# Reading a nanobody's interface with Ribonuclease P protein component 1

The nanobody studied here covers a patch of Ribonuclease P protein component 1 made of β-strands, neighbouring helical turns and the C-terminal tail. This surface mixes charged side chains, nonpolar groups and backbone available for hydrogen bonding.

Target sequence: MSITPENLVRHELIGLRVEIKKSTNSSQVGLKGVVIDESYKTLKIEVKFGEKTIPKENVIFIFTIPNGTKVQVNGKVLLGRPEDRVKKKLARW

Starting binder sequence: QVQLQESGGGLVQAGGSLRLSCTTSGFRFSNSIVSWFRQAPGEEREFVGAISVGGGFTDYADSVKGRFTISRDNAKNTFYLQMNSLKTEDTAVYYCAAREGDIIVINDPGKYDYWGQGTQVTVSS

Backbone model:
Amino acid sequence: MSITPENLVRHELIGLRVEIKKSTNSSQVGLKGVVIDESYKTLKIEVKFGEKTIPKENVIFIFTIPNGTKVQVNGKVLLGRPEDRVKKKLARW
Amino acid sequence: QVQLQESGGGLVQAGGSLRLSCTTSGFRFSNSIVSWFRQAPGEEREFVGAISVGGGFTDYADSVKGRFTISRDNAKNTFYLQMNSLKTEDTAVYYCAAREGDIIVINDPGKYDYWGQGTQVTVSS
């Protein structure tokens, strides 16, 4: 509920607005939507005409959290479920 | 060592245009963002817009969307802020700033490590 830039990596991502900034699959670049599900290695996002499953690794995401703050996130730091990510230590927040 | 230097500020009439430059050196491009911020007297620094160094992403504050455009010339290590349809409320010192990392808060000036000295833009009515 209280998602912040500081805890984003360790929280569930469902409900956040997201844009794909960079991906090894170029067809995904520029997709925008809302995260509706998450697995260890993927995010599922609801887009204008359906759902897309996006790998976390090798993707750069732009998330918008509820207060409007935009956070660029290298998807490699999102690998794993939220409960498993609680131990991650970021080089720099 | 990362260094940023703005140039191109000056006095311009409302409705006019101005292009600012931010020359960078020592900058690493992977997972990096360069942003423009501005600060009017007595106010906090305000996000203007951002460009990803490696990925083509741009974003703008609502107050400048459609009027300002950020671009880059990697061969010259230079980023540009093209400001059109200027208004008196655009008067401020404009700064470029840079951040590297896996997590970057794009529109928070307190999260940027490297800053230029600033260039004054004054828009007269």

None of these binders was made or tested; all structures and outcomes are computed predictions. Residues are numbered sequentially along each chain, not by an antibody scheme.

At the start, the binder's CDR3 loop runs alongside a target strand, with Asp102, Ile104 and Ile106 bonded backbone to backbone with target Asn74, Gln72 and Lys70, respectively. CDR1 and CDR2 touch the surface nearby. Each design is built from, and compared with, the best so far, called the incumbent.

## Design 1: Arg99→Ile and Asp102→His

Problem: Do Arg99→Ile and Asp102→His, both in CDR3, affect how the binder binds the target?

Solution: They seem to: predicted binding weakens greatly. In the incumbent, Arg99 hydrogen-bonds to the backbone of target Trp93, though it lies near the like charge of target Arg92. Binder Asp102 forms a salt bridge with target Lys76. Losing that charge pair may matter, but the variant cannot be placed reliably, and neither change is isolated.

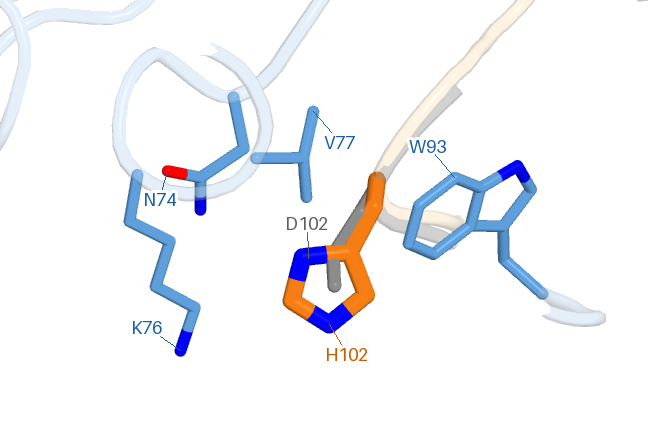
Asp102→His near target Asn74, Lys76, Val77 and Trp93, with the old side chain gray, the new one orange and target residues blue. Throughout, dashed lines are the polar contacts of just the one model drawn; the text goes by what most predictions agree on, which may be fewer bonds.

## Design 2: Ile106→Tyr and Asp113→Met

Problem: Do the CDR3 changes Ile106→Tyr and Asp113→Met undermine what the incumbent already does well?

Solution: Yes, they are predicted to undermine it badly. Binder Ile106 rests against target Ile62 and Lys70, while binder Asp113 pairs with target Arg92. Tyrosine may be too bulky for its site, although with paired changes and no dependable model of the complex, the cause stays open.

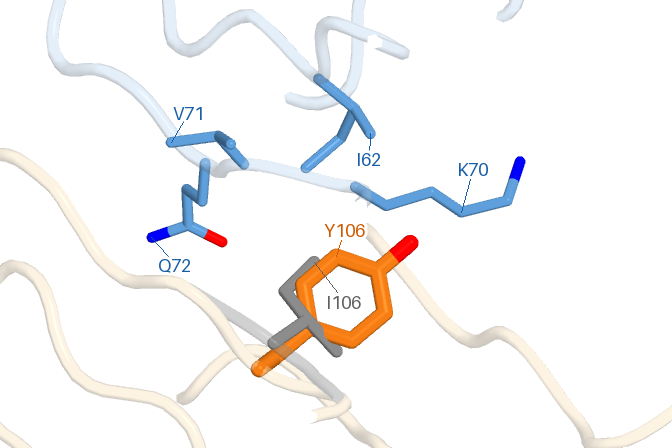
Ile106→Tyr beside target Ile62, Lys70, Val71 and Gln72.

## Design 3: Ile104→Arg and Asp113→Tyr

Problem: Do Ile104→Arg and Asp113→Tyr in CDR3 compromise recognition of the target?

Solution: Yes, predicted recognition suffers, and the binder's placement becomes uncertain. Binder Ile104 lies against target Gln72 in the paired strand, where a long, charged arginine may fit poorly. The other change gives up the salt bridge to target Arg92, so either could be responsible.

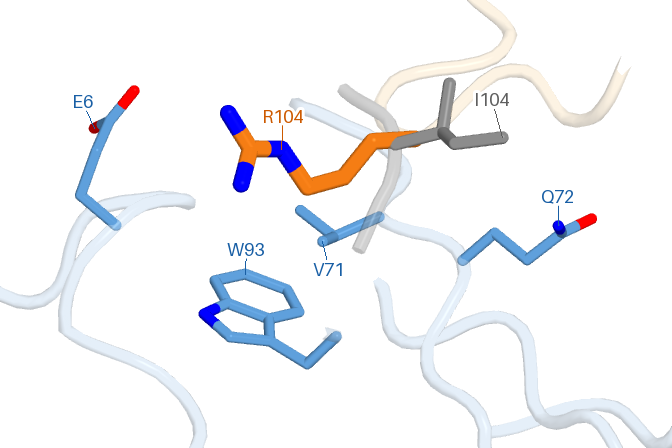
Ile104→Arg with target Glu6, Val71, Gln72 and Trp93.

## Design 4: Asn31→Asp and Phe57→Tyr

Problem: Relative to the incumbent, would Asn31→Asp in CDR1 and Phe57→Tyr in CDR2 be expected to raise or lower binding?

Solution: Raise it, by prediction, and both carry forward. Asn31 only grazes the target, whereas Asp31 makes backbone hydrogen bonds with target Lys21 and Gln72. Tyr57 keeps phenylalanine's contact with target Lys21 and Ile62. Elsewhere, binder Ser30 bonds to target Lys22 and binder Lys111 pairs with target Glu6, while some contacts lapse, including binder Ile103's with target Leu90. The added polar bonds may explain the gain, but neither change can claim it alone.

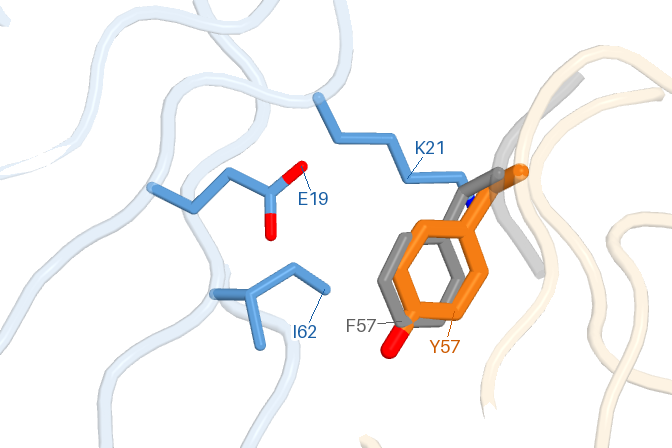
Phe57→Tyr beside target Glu19, Lys21 and Ile62.

## Design 5: Ile106→Gln

Problem: Would you expect Ile106→Gln in CDR3 to loosen this binder's hold?

Solution: Yes, the predicted hold loosens sharply, leaving no trustworthy bound arrangement. The incumbent's isoleucine nestles against target Ile62, Lys70 and Gln72. A polar amide probably suits their hydrocarbon portions poorly, and may give less support to the backbone bond with target Lys70.

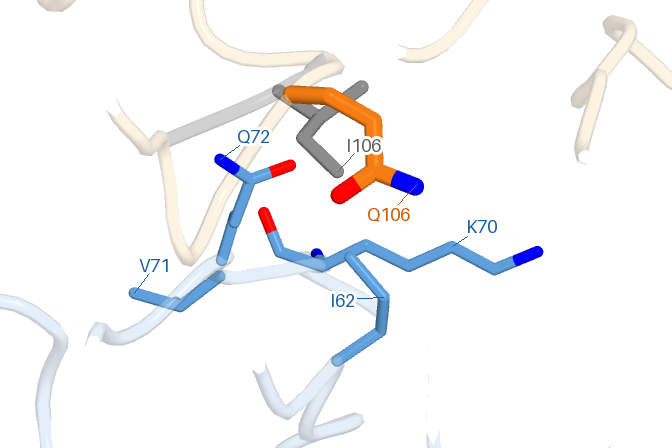
Ile106→Gln, laid onto the earlier design's pose, with target Ile62, Lys70, Val71 and Gln72.

## Design 6: Asp113→Trp

Problem: Hypothetically, would Asp113→Trp in CDR3 make this binder worse at binding or better?

Solution: Better, as modelled, and this becomes the incumbent. Aspartate's salt bridge with target Arg92 gives way to a tryptophan that lies against target Arg92 and Trp93 and hydrogen-bonds to the latter's backbone. A broad indole ring suits both arginine and aromatic neighbours, and apparently offers more here than the charge pair.

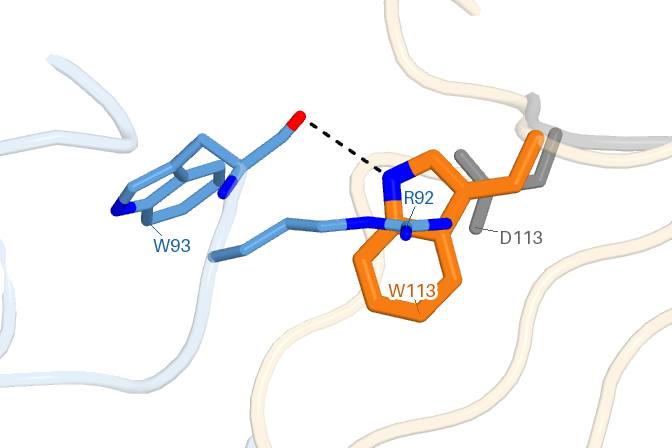
Asp113→Trp beside target Arg92 and Trp93.

## Design 7: Lys111→Tyr

Problem: Can you tell whether Lys111→Tyr in CDR3 affects binding?

Solution: It seems to: computed binding weakens, so the incumbent stands. Lysine's salt bridge with target Glu6 becomes a hydrogen bond, and the tyrosine touches target Pro5, Glu6 and Trp93. Binder Asn107 also gains a bond to the backbone of target Gly68. A charge pair is traded for wider contact, and the contacts alone do not explain the decline.

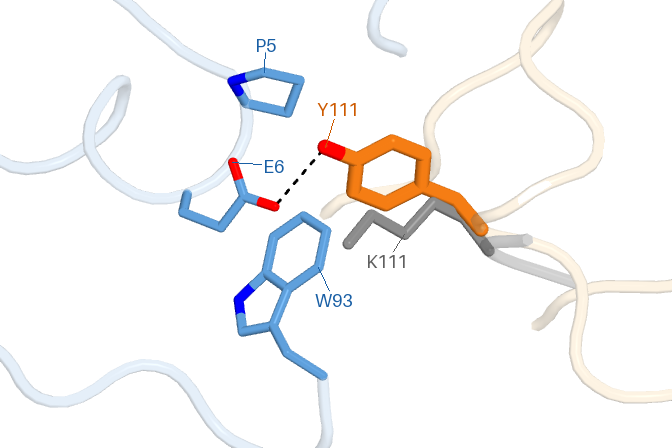
Lys111→Tyr beside target Pro5, Glu6 and Trp93.

## Design 8: Tyr57→Trp

Problem: Does Tyr57→Trp in CDR2 undermine the incumbent's strengths?

Solution: No, it is predicted to build on them, and it is kept. Tryptophan retains tyrosine's contact with target Lys21 and Ile62 and adds a hydrogen bond to target Glu19, while binder Ser52 gains one to target Lys21. The indole plausibly covers the nonpolar surface while presenting its NH to the carboxylate.

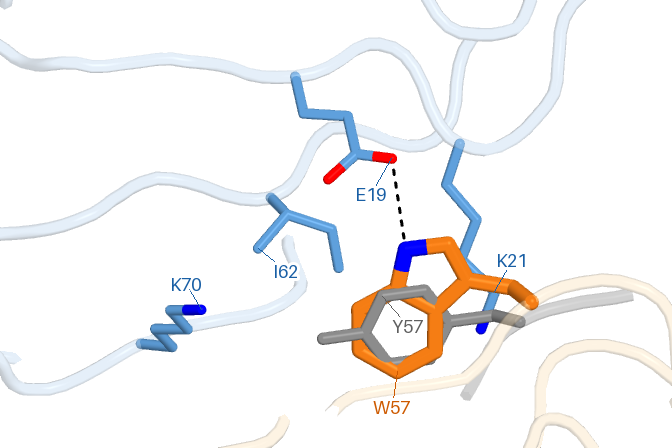
Tyr57→Trp among target Glu19, Lys21, Ile62 and Lys70.

## Design 9: Val105→Leu

Problem: Does Val105→Leu in CDR3 compromise recognition?

Solution: Yes, predicted recognition is severely compromised, and no reliable complex emerges. Valine touches target Pro5 from within the binder's paired strand. Leucine is also nonpolar, but it is longer and lacks the β-branching that favors an extended backbone, so shape is the likely problem.

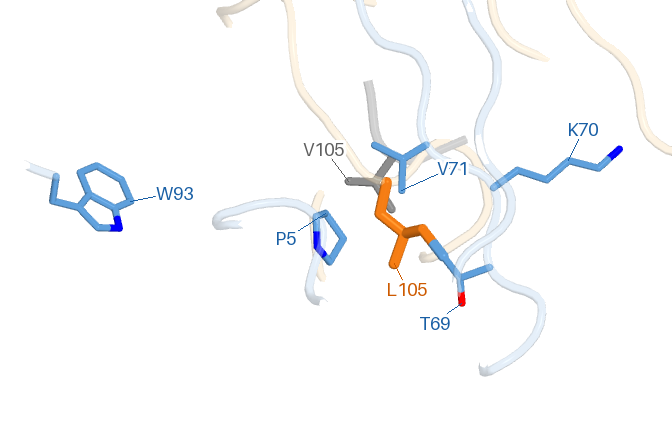
Val105→Leu with target Pro5, Thr69, Lys70, Val71 and Trp93.

## Design 10: Asp31→Ser and Arg99→Leu

Problem: Compared with the incumbent, should Asp31→Ser in CDR1 and Arg99→Leu in CDR3 raise or lower binding?

Solution: Lower it, by a wide predicted margin. Asp31 makes backbone hydrogen bonds with target Lys21 and Gln72 and touches target Ile60, while binder Arg99 now only brushes the target's tail. The variant's contacts cannot be trusted. Arginine might support the CDR3 loop's shape, but here, as in design 1, a second change obscures its role.

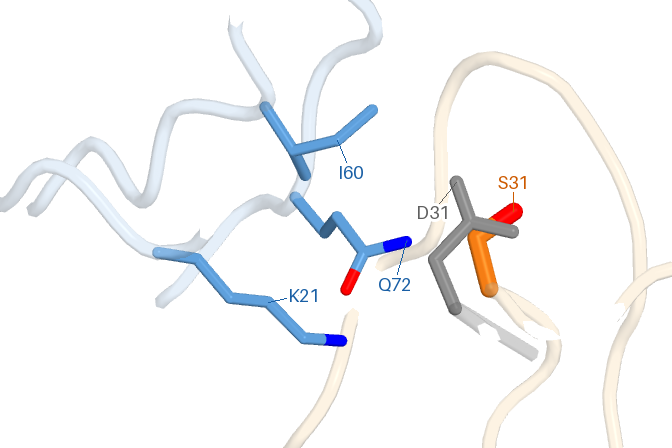
Asp31→Ser near target Lys21, Ile60 and Gln72.

## Design 11: Ile104→Met

Problem: In principle, would Ile104→Met in CDR3 make binding worse or better?

Solution: Worse, according to the prediction. Methionine keeps the backbone bond with target Gln72 but loses isoleucine's packing against it. Binder Asp31 and Ile33 also lose contacts with that glutamine, although CDR2 gains some with the target. A flexible, unbranched chain may organize this region less well.

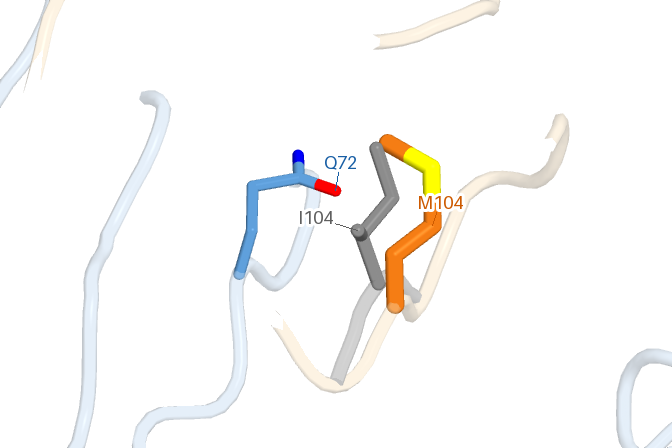
Ile104→Met beside target Gln72.

## Design 12: Asn107→Pro

Problem: Would you expect Asn107→Pro in CDR3 to loosen the binder's grip?

Solution: Yes, the modelled grip is far looser, with no well-defined placement. In the incumbent, Asn107 hydrogen-bonds to the backbone of target Lys70. Proline has no hydrogen-bond donor and restricts the backbone, so it probably disturbs the end of the paired strand.

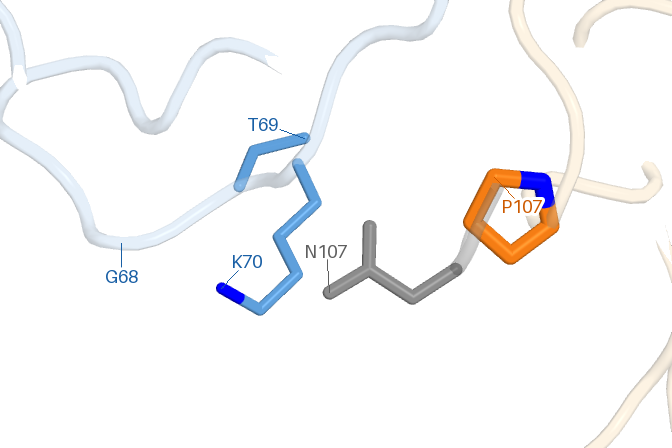
Asn107→Pro near target Gly68, Thr69 and Lys70.

## Design 13: Lys111→Tyr

Problem: Does Lys111→Tyr affect binding when the incumbent carries Trp57?

Solution: It seems to: predicted binding improves, giving a new incumbent. Tyrosine again swaps the salt bridge with target Glu6 for a hydrogen bond and lies against target Pro5, Glu6 and Trp93. Binder Asn107 again bonds to the backbone of target Gly68, and this time also settles against target Thr69 and Lys70. That extra packing may tip the balance. Only binder position 57 differs from design 7, so the change's value appears to depend on context.

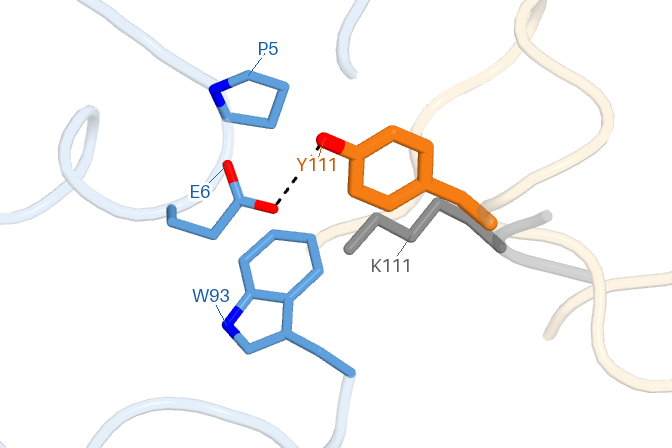
Lys111→Tyr with target Pro5, Glu6 and Trp93.

## Design 14: Trp57→Glu

Problem: Does Trp57→Glu in CDR2 undermine what the incumbent does well?

Solution: Yes, predicted binding falls steeply, and the binder has no convincing position. The change removes the ring that covers target Lys21 and Ile62 and bonds to target Glu19. Glutamate could in principle pair with the lysine, but lost nonpolar contact and repulsion from target Glu19 probably dominate.

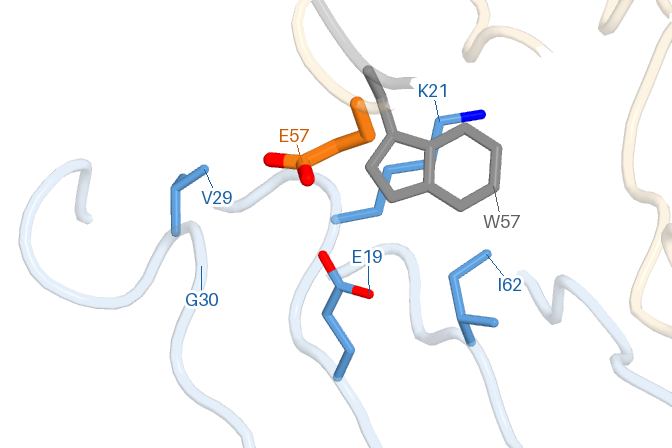
Trp57→Glu, laid onto the earlier design's pose, near target Glu19, Lys21 and Ile62.

## Design 15: Trp113→Asp

Problem: Does Trp113→Asp, restoring the starting CDR3 residue, compromise recognition?

Solution: Yes, modelled recognition declines. Tryptophan's packing and hydrogen bond at the target's tail disappear, and aspartate scarcely reaches target Arg92, without recovering the original salt bridge. Binder Arg99 again sits near that arginine's like charge. New contacts from binder Val105 to target Val71 and Trp93 apparently do not compensate.

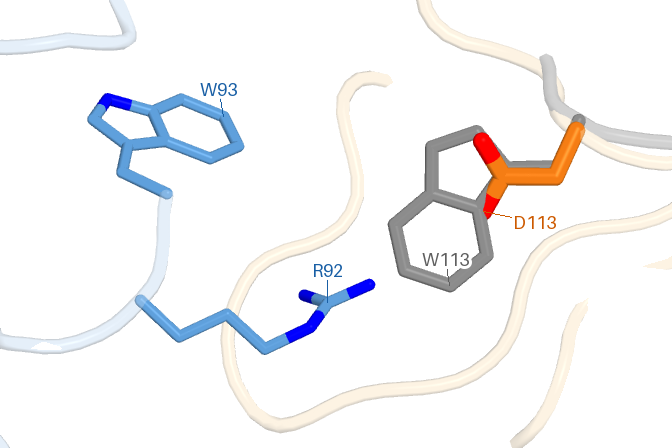
Trp113→Asp beside target Arg92 and Trp93.

## Design 16: Ser30→Asp

Problem: Relative to the incumbent, would Ser30→Asp in CDR1 raise or lower binding?

Solution: Neither; predicted binding is about the same, and the change is not kept. Serine only skims target Lys22, and aspartate makes no lasting target contact. The position seems too peripheral for the opposite charges to form a useful pair.

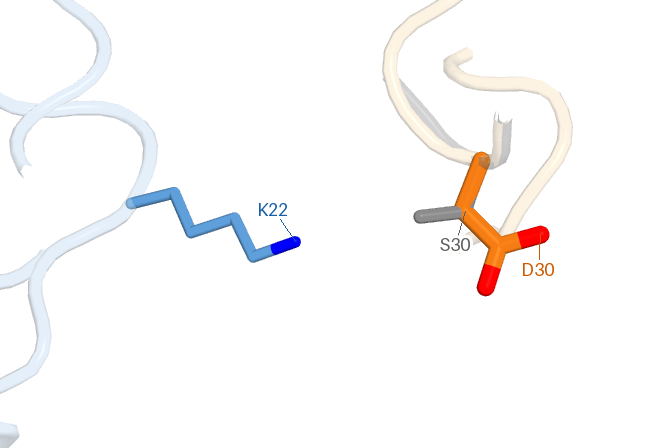
Ser30→Asp near target Lys22.

## Design 17: Ile104→Ser

Problem: Hypothetically, would Ile104→Ser in CDR3 make this a worse binder or a better one?

Solution: Far worse, in the prediction, with no credible bound geometry. Small, polar serine offers little of the surface that isoleucine sets against target Gln72. It also favors strands less, which may weaken the backbone pairing there.

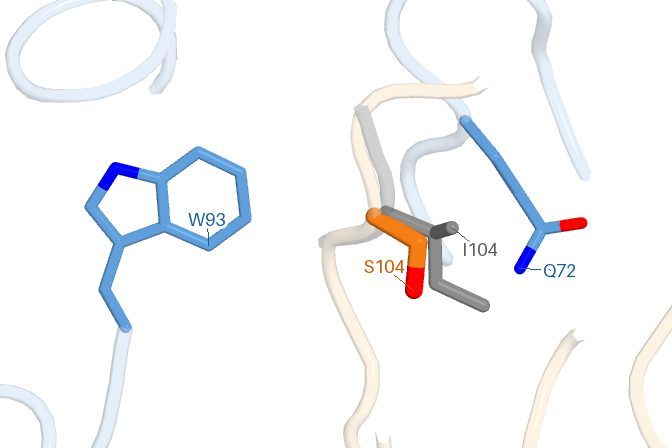
Ile104→Ser with target Gln72 and Trp93.

## Design 18: Ile104→Val

Problem: Would you expect Ile104→Val in CDR3 to loosen the hold on the target?

Solution: Yes, the computed hold loosens greatly. Valine preserves β-branching and the backbone bond with target Gln72, but no longer presses against that residue. Hydrogen bonds from binder Ser52 to target Lys21 and from binder Trp113 to target Trp93 also vanish. Taken with the methionine and serine designs, this suggests that both isoleucine's reach and its shape matter.

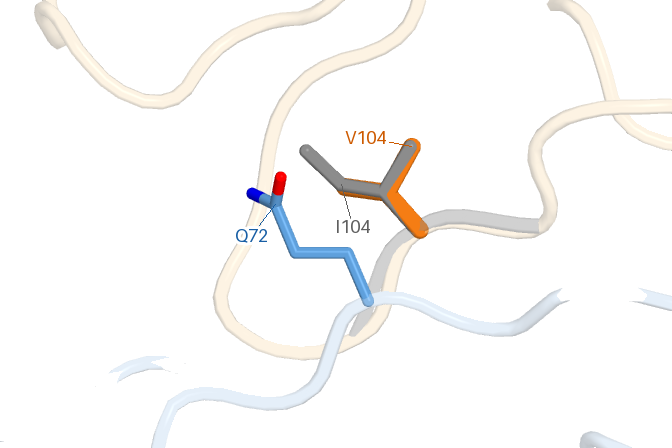
Ile104→Val beside target Gln72.

## Design 19: Ile33→Thr

Problem: Can you tell whether Ile33→Thr in CDR1 affects binding?

Solution: It seems to: predicted binding is much weaker. Threonine replaces isoleucine's packing against target Gln72 with a hydrogen bond. Binder Asp31, Ser52 and Trp57 lose their bonds to target Gln72, Lys21 and Glu19, respectively. New contacts appear, including a salt bridge from binder Asp59 to target Lys21, but the rearranged interface seems to fit less well than the one around isoleucine.

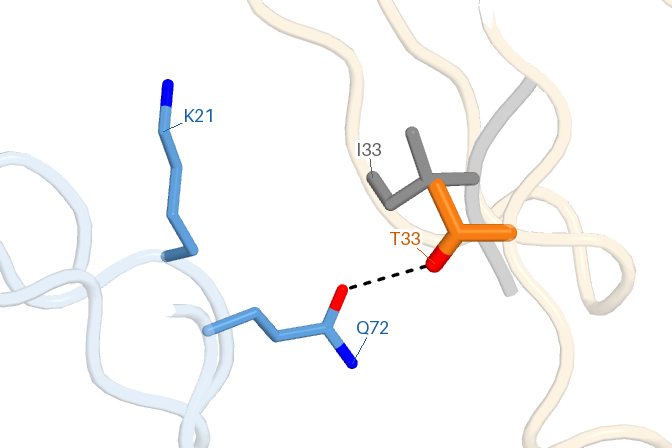
Ile33→Thr near target Lys21 and Gln72.

## The final incumbent

Design 13 is the best overall and is predicted to bind far better than the starting nanobody. Its net changes are Asn31→Asp, Phe57→Trp, Lys111→Tyr and Asp113→Trp.

Final binder sequence: QVQLQESGGGLVQAGGSLRLSCTTSGFRFSDSIVSWFRQAPGEEREFVGAISVGGGWTDYADSVKGRFTISRDNAKNTFYLQMNSLKTEDTAVYYCAAREGDIIVINDPGYYWYWGQGTQVTVSS

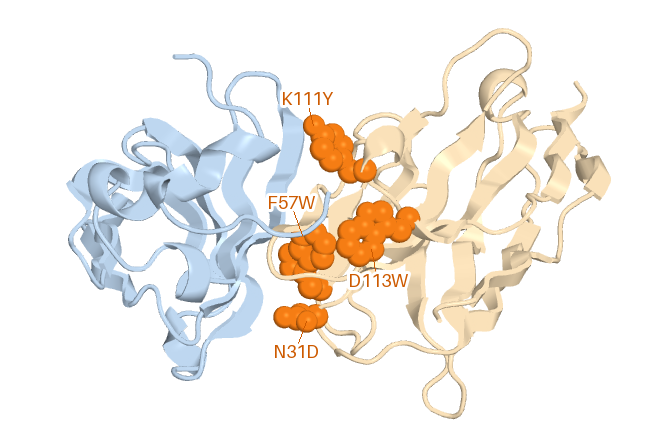
The whole final complex, with the target pale blue, the binder pale orange and side chains that differ from the start as orange spheres.

## What this target wants from a binder

The predictions favor a CDR3 that pairs its backbone with the target strand from Lys70 to Asn74 and carries closely fitting, β-branched nonpolar side chains: Ile104, Val105 and Ile106. Around these, binder Asp102 pairs with target Lys76, binder Ile103 meets target Val9 and Trp93, and binder Asn107 bonds to the target's backbone. In CDR1, nonpolar Ile33 is preferred against target Gln72, while the binder's Asp31 is supported only by paired changes.

On the flanks, the predictions favor aromatic side chains that also hydrogen-bond: binder Trp57 by target Glu19, Lys21 and Ile62, and binder Trp113 against target Arg92 and Trp93. Binder Tyr111, by target Pro5 and Glu6, helps with tryptophan at binder position 57 but hurts with tyrosine there.

The predictions argue against reshaping binder positions 104 and 105, even conservatively, and against polar replacements at 33 and 106, proline at 107, and acidic residues at 57 and 113. A new hydrogen bond or a possible charge pair is not expected to make up for lost close packing on this surface.